# Antibody Fv designs against a Clostridioides helix-turn-helix domain

Target, a helix-turn-helix domain from Clostridioides: MKLSKLKELREQKGYTQQTLSTKMGMSIRAYAYKENGQRDFTVEELEQILYYLDINANELLEPHRKID

Starting Fv, heavy chain (HC) and light chain (LC): VH: QVQLQESGPGLVAPSQSLSITCTVSGFDVSLNPMNWVRQPPGKGLEWLGMIGIFGSANYNSALKSRLSISKDNSKSQVFLKMNSLHTDDTARYYCARLGMSSDRYWGQGTTLTVSS VL: DIVLTQSPASLSASVGETVTITCRASGNLNGDLAWYQQKQGKSPQLLVYYSSNLSDGVPSRFSGSGSGTQYSLKINSLQPDDFGSYYCQHLNFYVLTFGGGTKLEIK

Computed backbone of the complex, before any changes:
């Protein structure tokens, strides 16, 4: 997951971390740890983010990959 | 152009099972949650359930014991199964892409009649 | 589970009148409420999403409002094309609820 892109898209939607964490039923502290990369989002949490931000999974796909 | 097309049996006897297929074009079902909604004749809309982008399904709590939703991303198809049909399951059945935004699409629906 | 109660269940009005349809929720929706119009024999069509945003192509005589547990759809200057059924709808992370509907008949 592209965490810097997640932050950008959340802010473009006009949501604070408090707003989005409340919608997800998550404490703001837990959300902040995950958006900062200190804990991983679960698959269900990723679906909630895509839902509440109204975005496709491709917008959050990790851009870094090995050239094969 | 977005198209959703439901295909089902039309007429089924009570106690039998329903299978309906929604065939999707114009968007990627692997990236979008998909919903099933029904409408009995002359009555309101009733949500049946949905399938998420990662394949988990959620159902109307009143009906969940009889429902199964699945999909095949490679065929762009979403499936509804309903067991133990009653005559009051007679309705028009819709598949739909629904979300929080204005980007919402409905199929034209397919009619199921449950009658002996 | 959220329950949506629409009122009135049916309504008759004349062309040019202003009508208001209400949707009451059993819990706070935080503005996550949509309104649909359904004409006989057709699929539902989105009018309003997120409480007050008009869908593209919807005439400005339609407006949505409300917050918390109380929401309204207002139709100013009613036109013959506006008759049909109206539904409120709440969507909260993979759970949808529809109101019971309001049938709008033109006198």
């Amino acid at each position: 997951m592209k965490l810097s892109k997640l932050k950008e898209l959340r802010e473009q939607k006009g949501y604070t971390q408090q707003t989005l964490s409340t919608k997800m039923g998550m404490s703001i502290r837990a959300y902040a740890y995950k958006e900062n990369g200190q804990r991983d989002f679960t698959v269900e949490e990723l679906e909630q983010i895509l839902y509440y931000l109204d975005i496709n999974a491709n917008e959050l796909l990790e851009p870094h990959r090995k050239i094969d | 152009q977005v198209q959703l097309q439901e295909s089902g049996p039309g007429l089924v006897a009570p106690s039998q099972s329903l299978s309906i297929t929604c065939t999707v074009s114009g968007f990627d079902v692997s990236l979008n949650p998909m919903n099933w909604v029904r409408q009995p004749p002359g009555k309101g809309l009733e949500w049946l359930g949905m399938i998420g982008i990662f394949g988990s399904a959620n159902y109307n709590s009143a009906l969940k014991s009889r429902l199964s939703i699945s999909k095949d991303n490679s065929k762009s198809q979403v499936f509804l199964k309903m067991n133990s049909l009653h005559t009051d399951d007679t309705a028009r059945y819709y598949c739909a892409r629904l979300g929080m935004s204005s980007d919402r699409y409905w199929g034209q629906g397919t009619t199921l009649t449950v009658s002996s | 589970d959220i329950v949506l109660t629409q009122s009135p269940a049916s309504l008759s009005a004349s062309v040019g009148e202003t009508v208001t349809i209400t949707c009451r929720a059993s819990g706070n929706l935080n503005g996550d409420l949509a309104w649909y119009q359904q004409k006989q024999g057709k699929s539902p069509q989105l009018l309003v999403y997120y409480s007050s945003n008009l869908s593209d192509g919807v005439p400005s005589r339609f407006s949505g409002s409300g917050s918390g547990t109380q929401y309204s759809l207002k139709i100013n200057s009613l036109q013959p094309d506006d008759f049909g059924s109206y539904y409120c709808q709440h969507l909260n992370f993979y759970v949808l609820t529809f109101g019971g509907g309001t049938k709008l008949e033109i006198k």

The site centred on the target's helical stretch from Val43 to Tyr52 and the loop after it. Initially, HC Phe54 covered Val43, Leu46 and Glu47, HC Met100 lay against Tyr51 and Tyr52, and LC Phe93 spanned Glu44, Glu47, Gln48 and both tyrosines.

All structures and changes in binding here were computed, not measured. Each design was built on and compared with the template, the best design up to that point. Numbering is sequential along each chain, and residues without HC or LC belong to the target.

## The helix face

With HC Phe54→Arg, in CDR-H2, predicted binding was weaker. The ring's packing on Val43, Leu46 and Glu47 gave way to a complex that could not be modelled confidently. Arginine might pair with a glutamate, but it probably made a poor cover for valine and leucine.

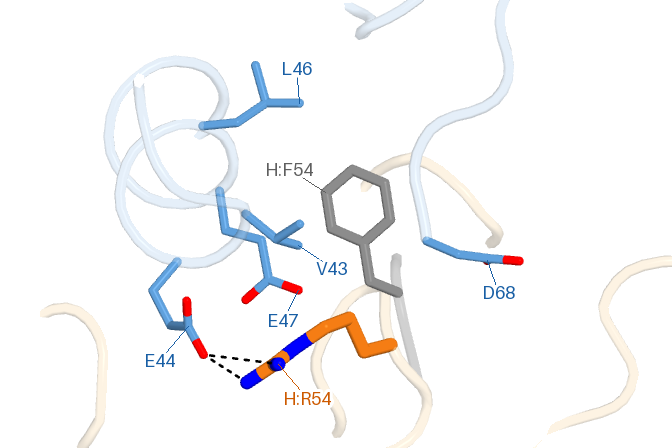
HC Phe54→Arg near Val43, Glu44, Leu46 and Glu47, with the old side chain gray, the new one orange and target residues blue. Here and below, any dashes link polar atoms that lie close in one sampled model; some don't hold up in repeat predictions, and the text doesn't count them.

HC Phe54→Lys was also predicted to bind more weakly, again with no reliable placement. Taken with arginine, this suggested that the patch needed nonpolar surface more than a positive charge.

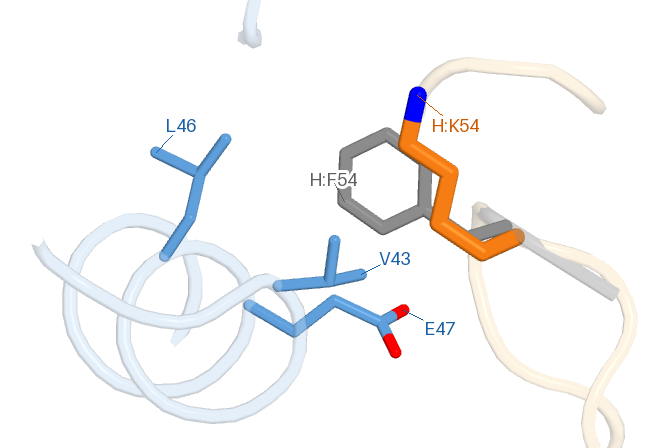
HC Phe54→Lys, overlaid on the template's pose, with Val43, Leu46 and Glu47.

The combination HC Phe54→His + HC Ser101→Ala + LC Phe93→Gly + LC Tyr94→Leu was predicted to bind worse. It replaced both phenylalanines and removed the hydroxyls through which HC Ser101 could bond to Asp54 and LC Tyr94 to Glu47. The resulting pose was uncertain, and no single change could be blamed.

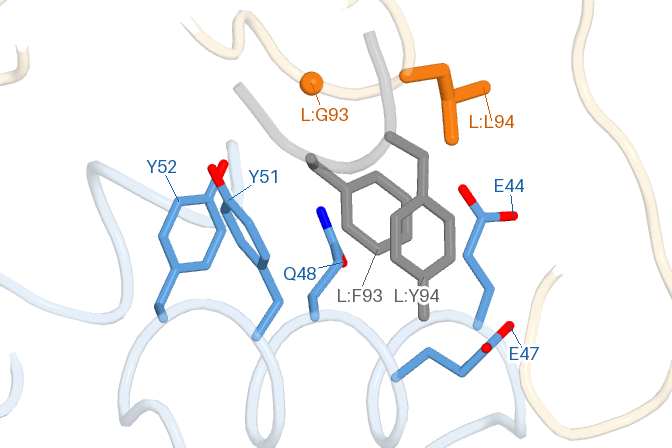
LC Phe93→Gly + LC Tyr94→Leu, overlaid on the template's pose, with Glu44, Glu47, Gln48, Tyr51 and Tyr52.

HC Leu31→Tyr + LC Phe93→Leu gave weaker predicted binding. HC Leu31, in CDR-H1, had only grazed Asn56, Ala57 and Asn58, whereas LC Phe93, in CDR-L3, had lain broadly across the helix. Either added bulk or the lost ring could have been responsible, and the model was too uncertain to show new contacts.

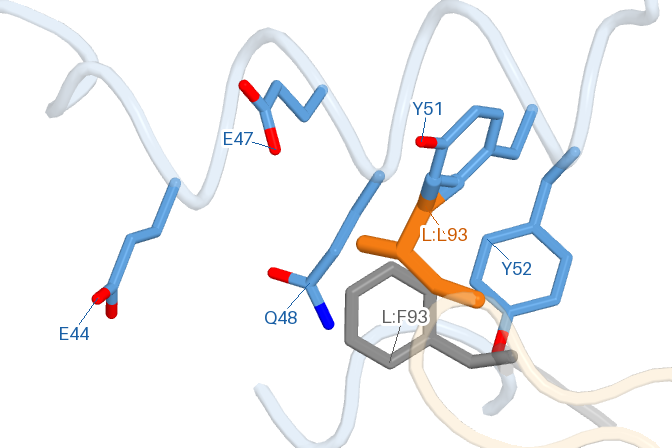
LC Phe93→Leu beside Glu44, Glu47, Gln48, Tyr51 and Tyr52.

## CDR-L3 and the target's tyrosines

LC Asn92→Pro was predicted to bind much more tightly and became the template. The asparagine's hydrogen bond to Tyr52 was lost, proline only brushed Tyr51 and Tyr52, and LC Leu91 stopped packing on Tyr51. These contacts did not explain the gain. Proline restricts the backbone, so it may have held the loop in a shape that presented LC Phe93 well.

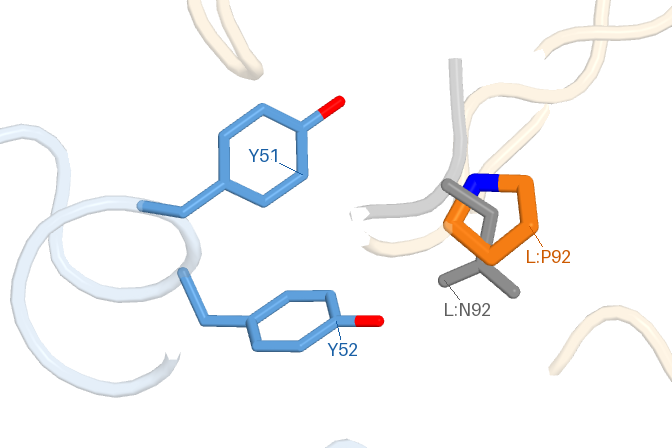
LC Asn92→Pro next to Tyr51 and Tyr52.

Predicted binding was stronger with HC Leu31→Asn + LC Tyr94→His, and both were carried forward. HC Asn31 packed on Asn56 as leucine had in the template. LC His94 traded the tyrosine's packing and hydrogen bond at Glu47 for a hydrogen bond to Glu44. Both plausibly suited these polar surroundings, but their contributions were not separated.

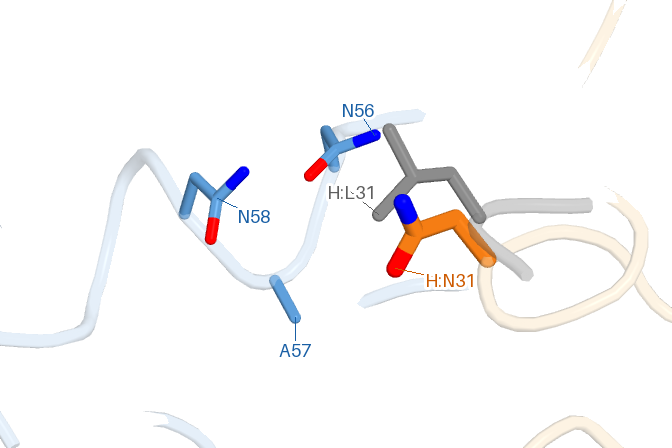
HC Leu31→Asn near Asn56, Ala57 and Asn58.

LC Leu96→Gln was predicted to bind better and joined the template. Leucine had hardly reached Tyr51, while glutamine hydrogen-bonded to it and HC Met50 now packed against it. Better engagement of this tyrosine apparently outweighed losing the salt bridge from LC Asp32 to Lys23 and the hydrogen bond from LC Tyr50 to Lys13.

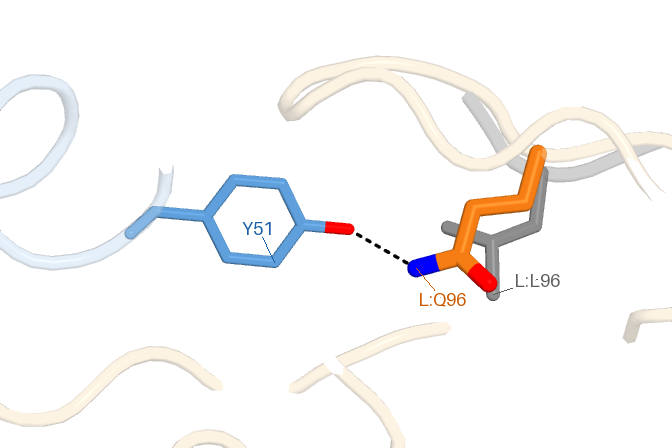
LC Leu96→Gln beside Tyr51.

## CDR-H3 and CDR-L1

HC Met100→Val, in CDR-H3, left predicted binding about the same and was not kept. Valine packed on Tyr51 and Tyr52 as methionine had, suggesting that a shorter nonpolar side chain sufficed. The Lys23 salt bridge returned, while HC Met50 lost its packing on Tyr51.

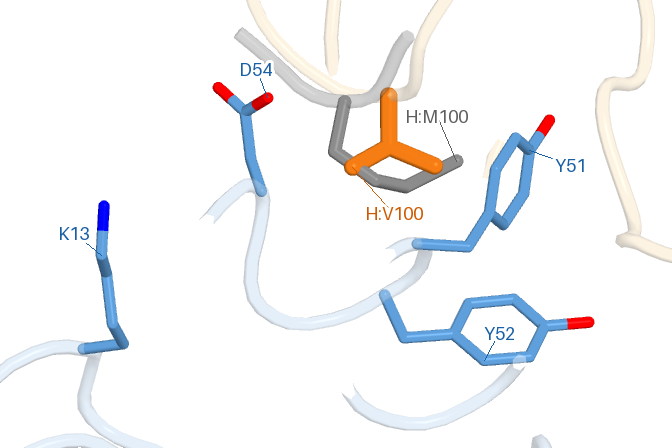
HC Met100→Val with Lys13, Tyr51, Tyr52 and Asp54.

LC Asn30→Leu, in CDR-L1, made little difference to predicted binding, so the template stood. Where asparagine had skimmed Thr22 and Lys23, leucine packed on both and made a backbone hydrogen bond to Lys23. LC Asp32 also regained its salt bridge. These outlying contacts may have been too exposed to add much.

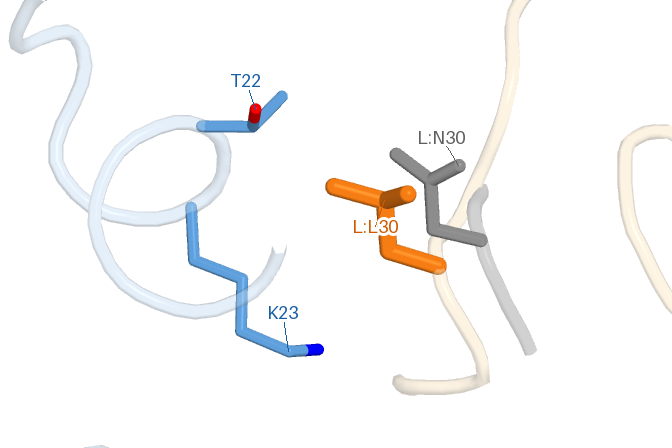
LC Asn30→Leu beside Thr22 and Lys23.

## CDR-H2 and Glu47

HC Ser30→Ala + HC Gly52→Ala + HC Ile53→Val + HC Ser56→Thr was predicted to bind more tightly and became the template. HC Ala52 packed on Glu47, which glycine had scarcely touched. HC Thr56, unlike the serine, engaged the target, packing on Glu44 and hydrogen-bonding to Glu47 through backbone and side chain. HC Val53 gave up the isoleucine's packing and backbone bond at Glu47, and HC position 30 still had no lasting contact.

Nearby, HC Phe54 gained a backbone bond to Glu47 and shifted its packing from Leu46 to Leu50, while HC Pro33 met Tyr51. The loop seemed to cradle the glutamate better, although the credit belonged to the set as a whole.

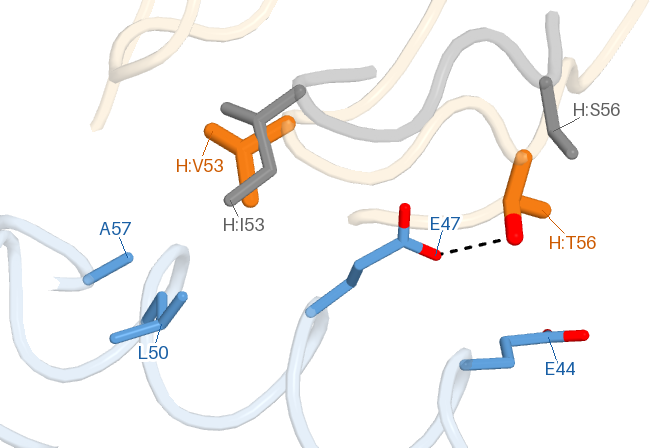
HC Ile53→Val + HC Ser56→Thr with Glu44, Glu47, Leu50 and Ala57.

## Around the helix and its flanking loop

On this template, LC Asn30→Leu again left predicted binding essentially unchanged. Asparagine had no stable contact here, and leucine brought back the same interactions with Thr22 and Lys23, along with the salt bridge, to no evident benefit.

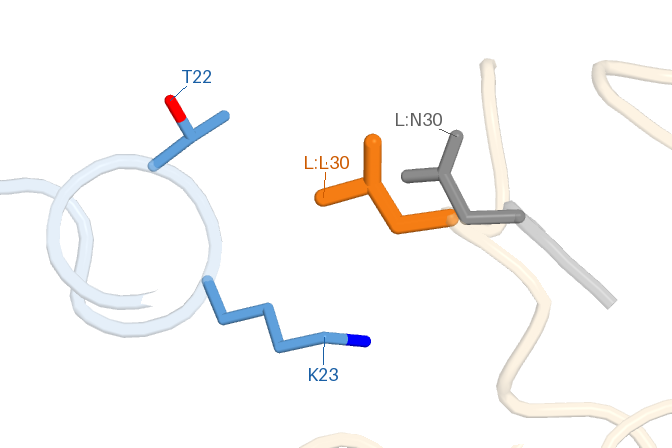
LC Asn30→Leu against Thr22 and Lys23.

HC Asn32→Phe, in CDR-H1, was predicted to bind about as well as the template and was not adopted. The ring reached Asn56 from a previously unengaged position, and HC Asn31 gained hydrogen bonds to Asn56 and the Ala57 backbone, plus packing on Ala57. However, HC Phe54 left Ala57 and HC Thr56 left Glu44, so gains and losses may have cancelled.

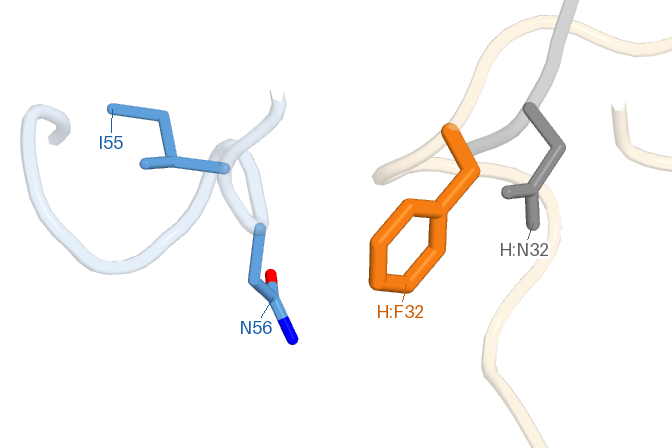
HC Asn32→Phe near Ile55 and Asn56.

Repeating HC Met100→Val produced no clear shift in predicted binding. Packing on Tyr51 and Tyr52 was preserved, this time with nothing gained or lost elsewhere.

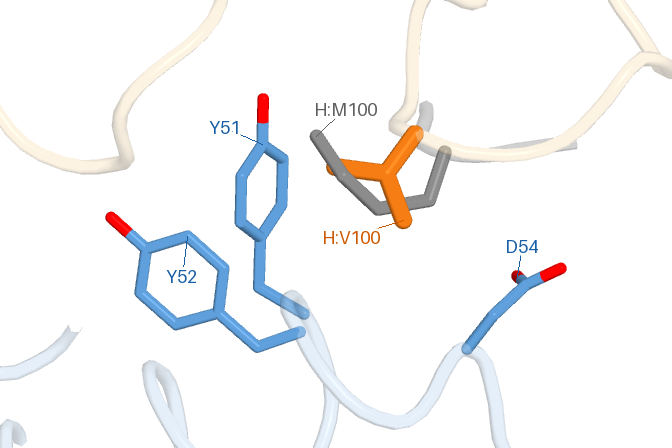
HC Met100→Val with Tyr51, Tyr52 and Asp54.

With LC Phe93→Asn, predicted binding was far weaker. Asparagine kept the backbone hydrogen bond to Tyr52 and still touched Gln48, Tyr51 and Tyr52, but it no longer covered Glu44 or Glu47. The bond from LC His94 to Glu44 and the packing of HC Met50 on Tyr51 also disappeared. This isolated change suggested that the large ring both covered the helix and supported neighbouring contacts, consistent with the earlier combinations containing glycine or leucine here.

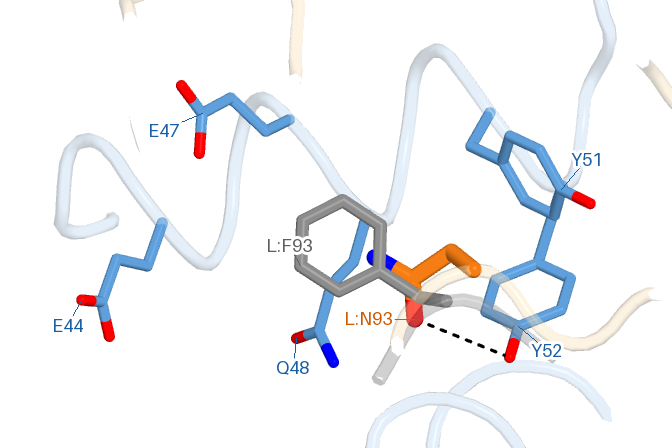
LC Phe93→Asn with Glu44, Glu47, Gln48, Tyr51 and Tyr52.

HC Met100→Val + HC Ser101→Thr left predicted binding level with the template. Valine maintained the tyrosine packing, and threonine turned the serine's by now faint contact with Asp54 into packing and a hydrogen bond. Competition from water may have limited that bond's value.

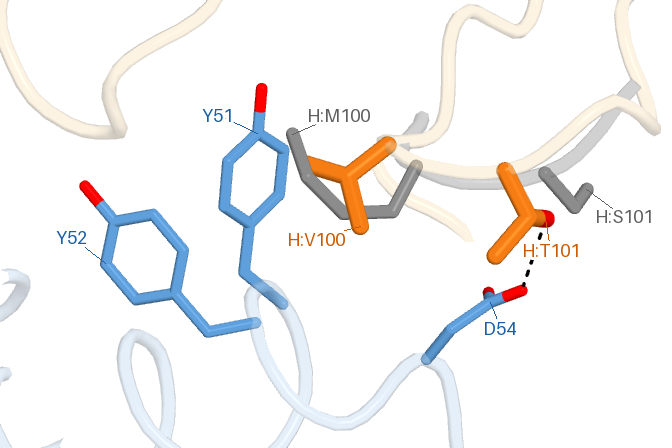
HC Met100→Val + HC Ser101→Thr near Tyr51, Tyr52 and Asp54.

Predicted binding was also similar with HC Asn32→Phe + HC Ser101→Thr. Threonine packed on Asp54 and bonded to it through backbone and side chain. The phenylalanine brought the same exchange as before, with more CDR-H1 contact at Asn56 and Ala57 and less CDR-H2 contact at Ala57 and Glu44.

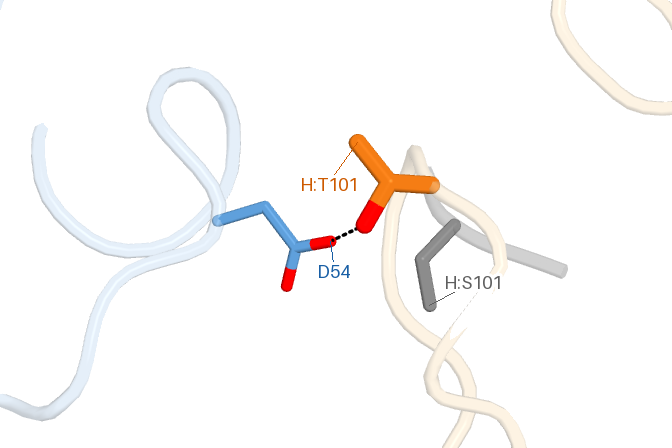
HC Ser101→Thr beside Asp54.

HC Asn32→Phe + HC Met100→Val was predicted to bind neither clearly better nor worse, and the template stayed. That exchange recurred, and valine added packing and a backbone bond at Asp54 to its tyrosine contacts. Extra contact with this loop again appeared to count for little.

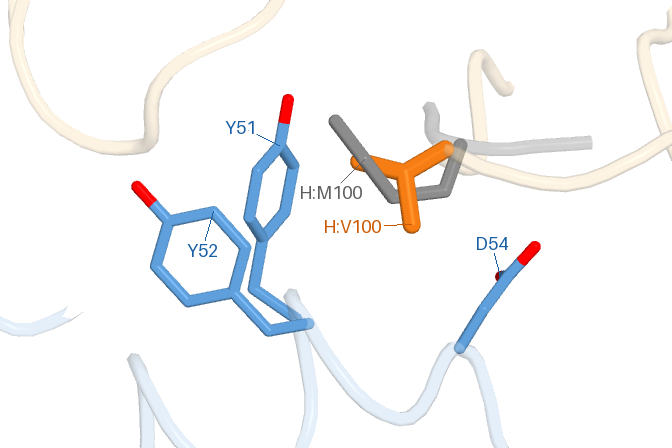
HC Met100→Val next to Tyr51, Tyr52 and Asp54.

## The whole interface

The best design carried HC Ser30→Ala + HC Leu31→Asn + HC Gly52→Ala + HC Ile53→Val + HC Ser56→Thr + LC Asn92→Pro + LC Tyr94→His + LC Leu96→Gln. It was predicted to bind far more tightly than the starting Fv, with a confidently modelled interface.

Its sequence: VH: QVQLQESGPGLVAPSQSLSITCTVSGFDVANNPMNWVRQPPGKGLEWLGMIAVFGTANYNSALKSRLSISKDNSKSQVFLKMNSLHTDDTARYYCARLGMSSDRYWGQGTTLTVSS VL: DIVLTQSPASLSASVGETVTITCRASGNLNGDLAWYQQKQGKSPQLLVYYSSNLSDGVPSRFSGSGSGTQYSLKINSLQPDDFGSYYCQHLPFHVQTFGGGTKLEIK

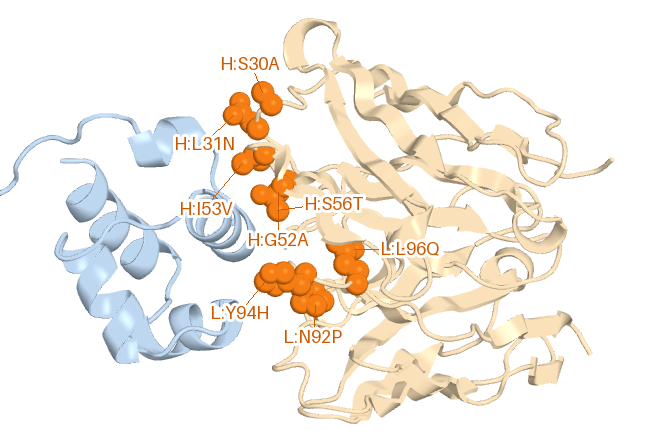
The final complex, with the target pale blue, the binder pale orange and side chains that differ from the start as orange spheres.

## What the target wants

The predictions favored a binder concentrated on the helix, with a phenylalanine at HC 54 over Val43, Glu47, Leu50 and Ala57 and another at LC 93 spanning Glu44 to Tyr52. Proline was favored at LC 92, possibly for loop shape. Tyr51 was best served by nonpolar packing, with methionine or valine at HC 100, and a hydrogen-bond partner such as LC Gln96. The glutamates suited hydrogen-bond donors: LC His94 for Glu44, and the CDR-H2 backbone and HC Thr56 for Glu47, though these side chains were tested only in combinations.

The changes to avoid were a positive charge at HC 54 and a small polar residue at LC 93. Further contacts at Thr22, Lys23, Asp54 or Asn56 offered no clear predicted gain.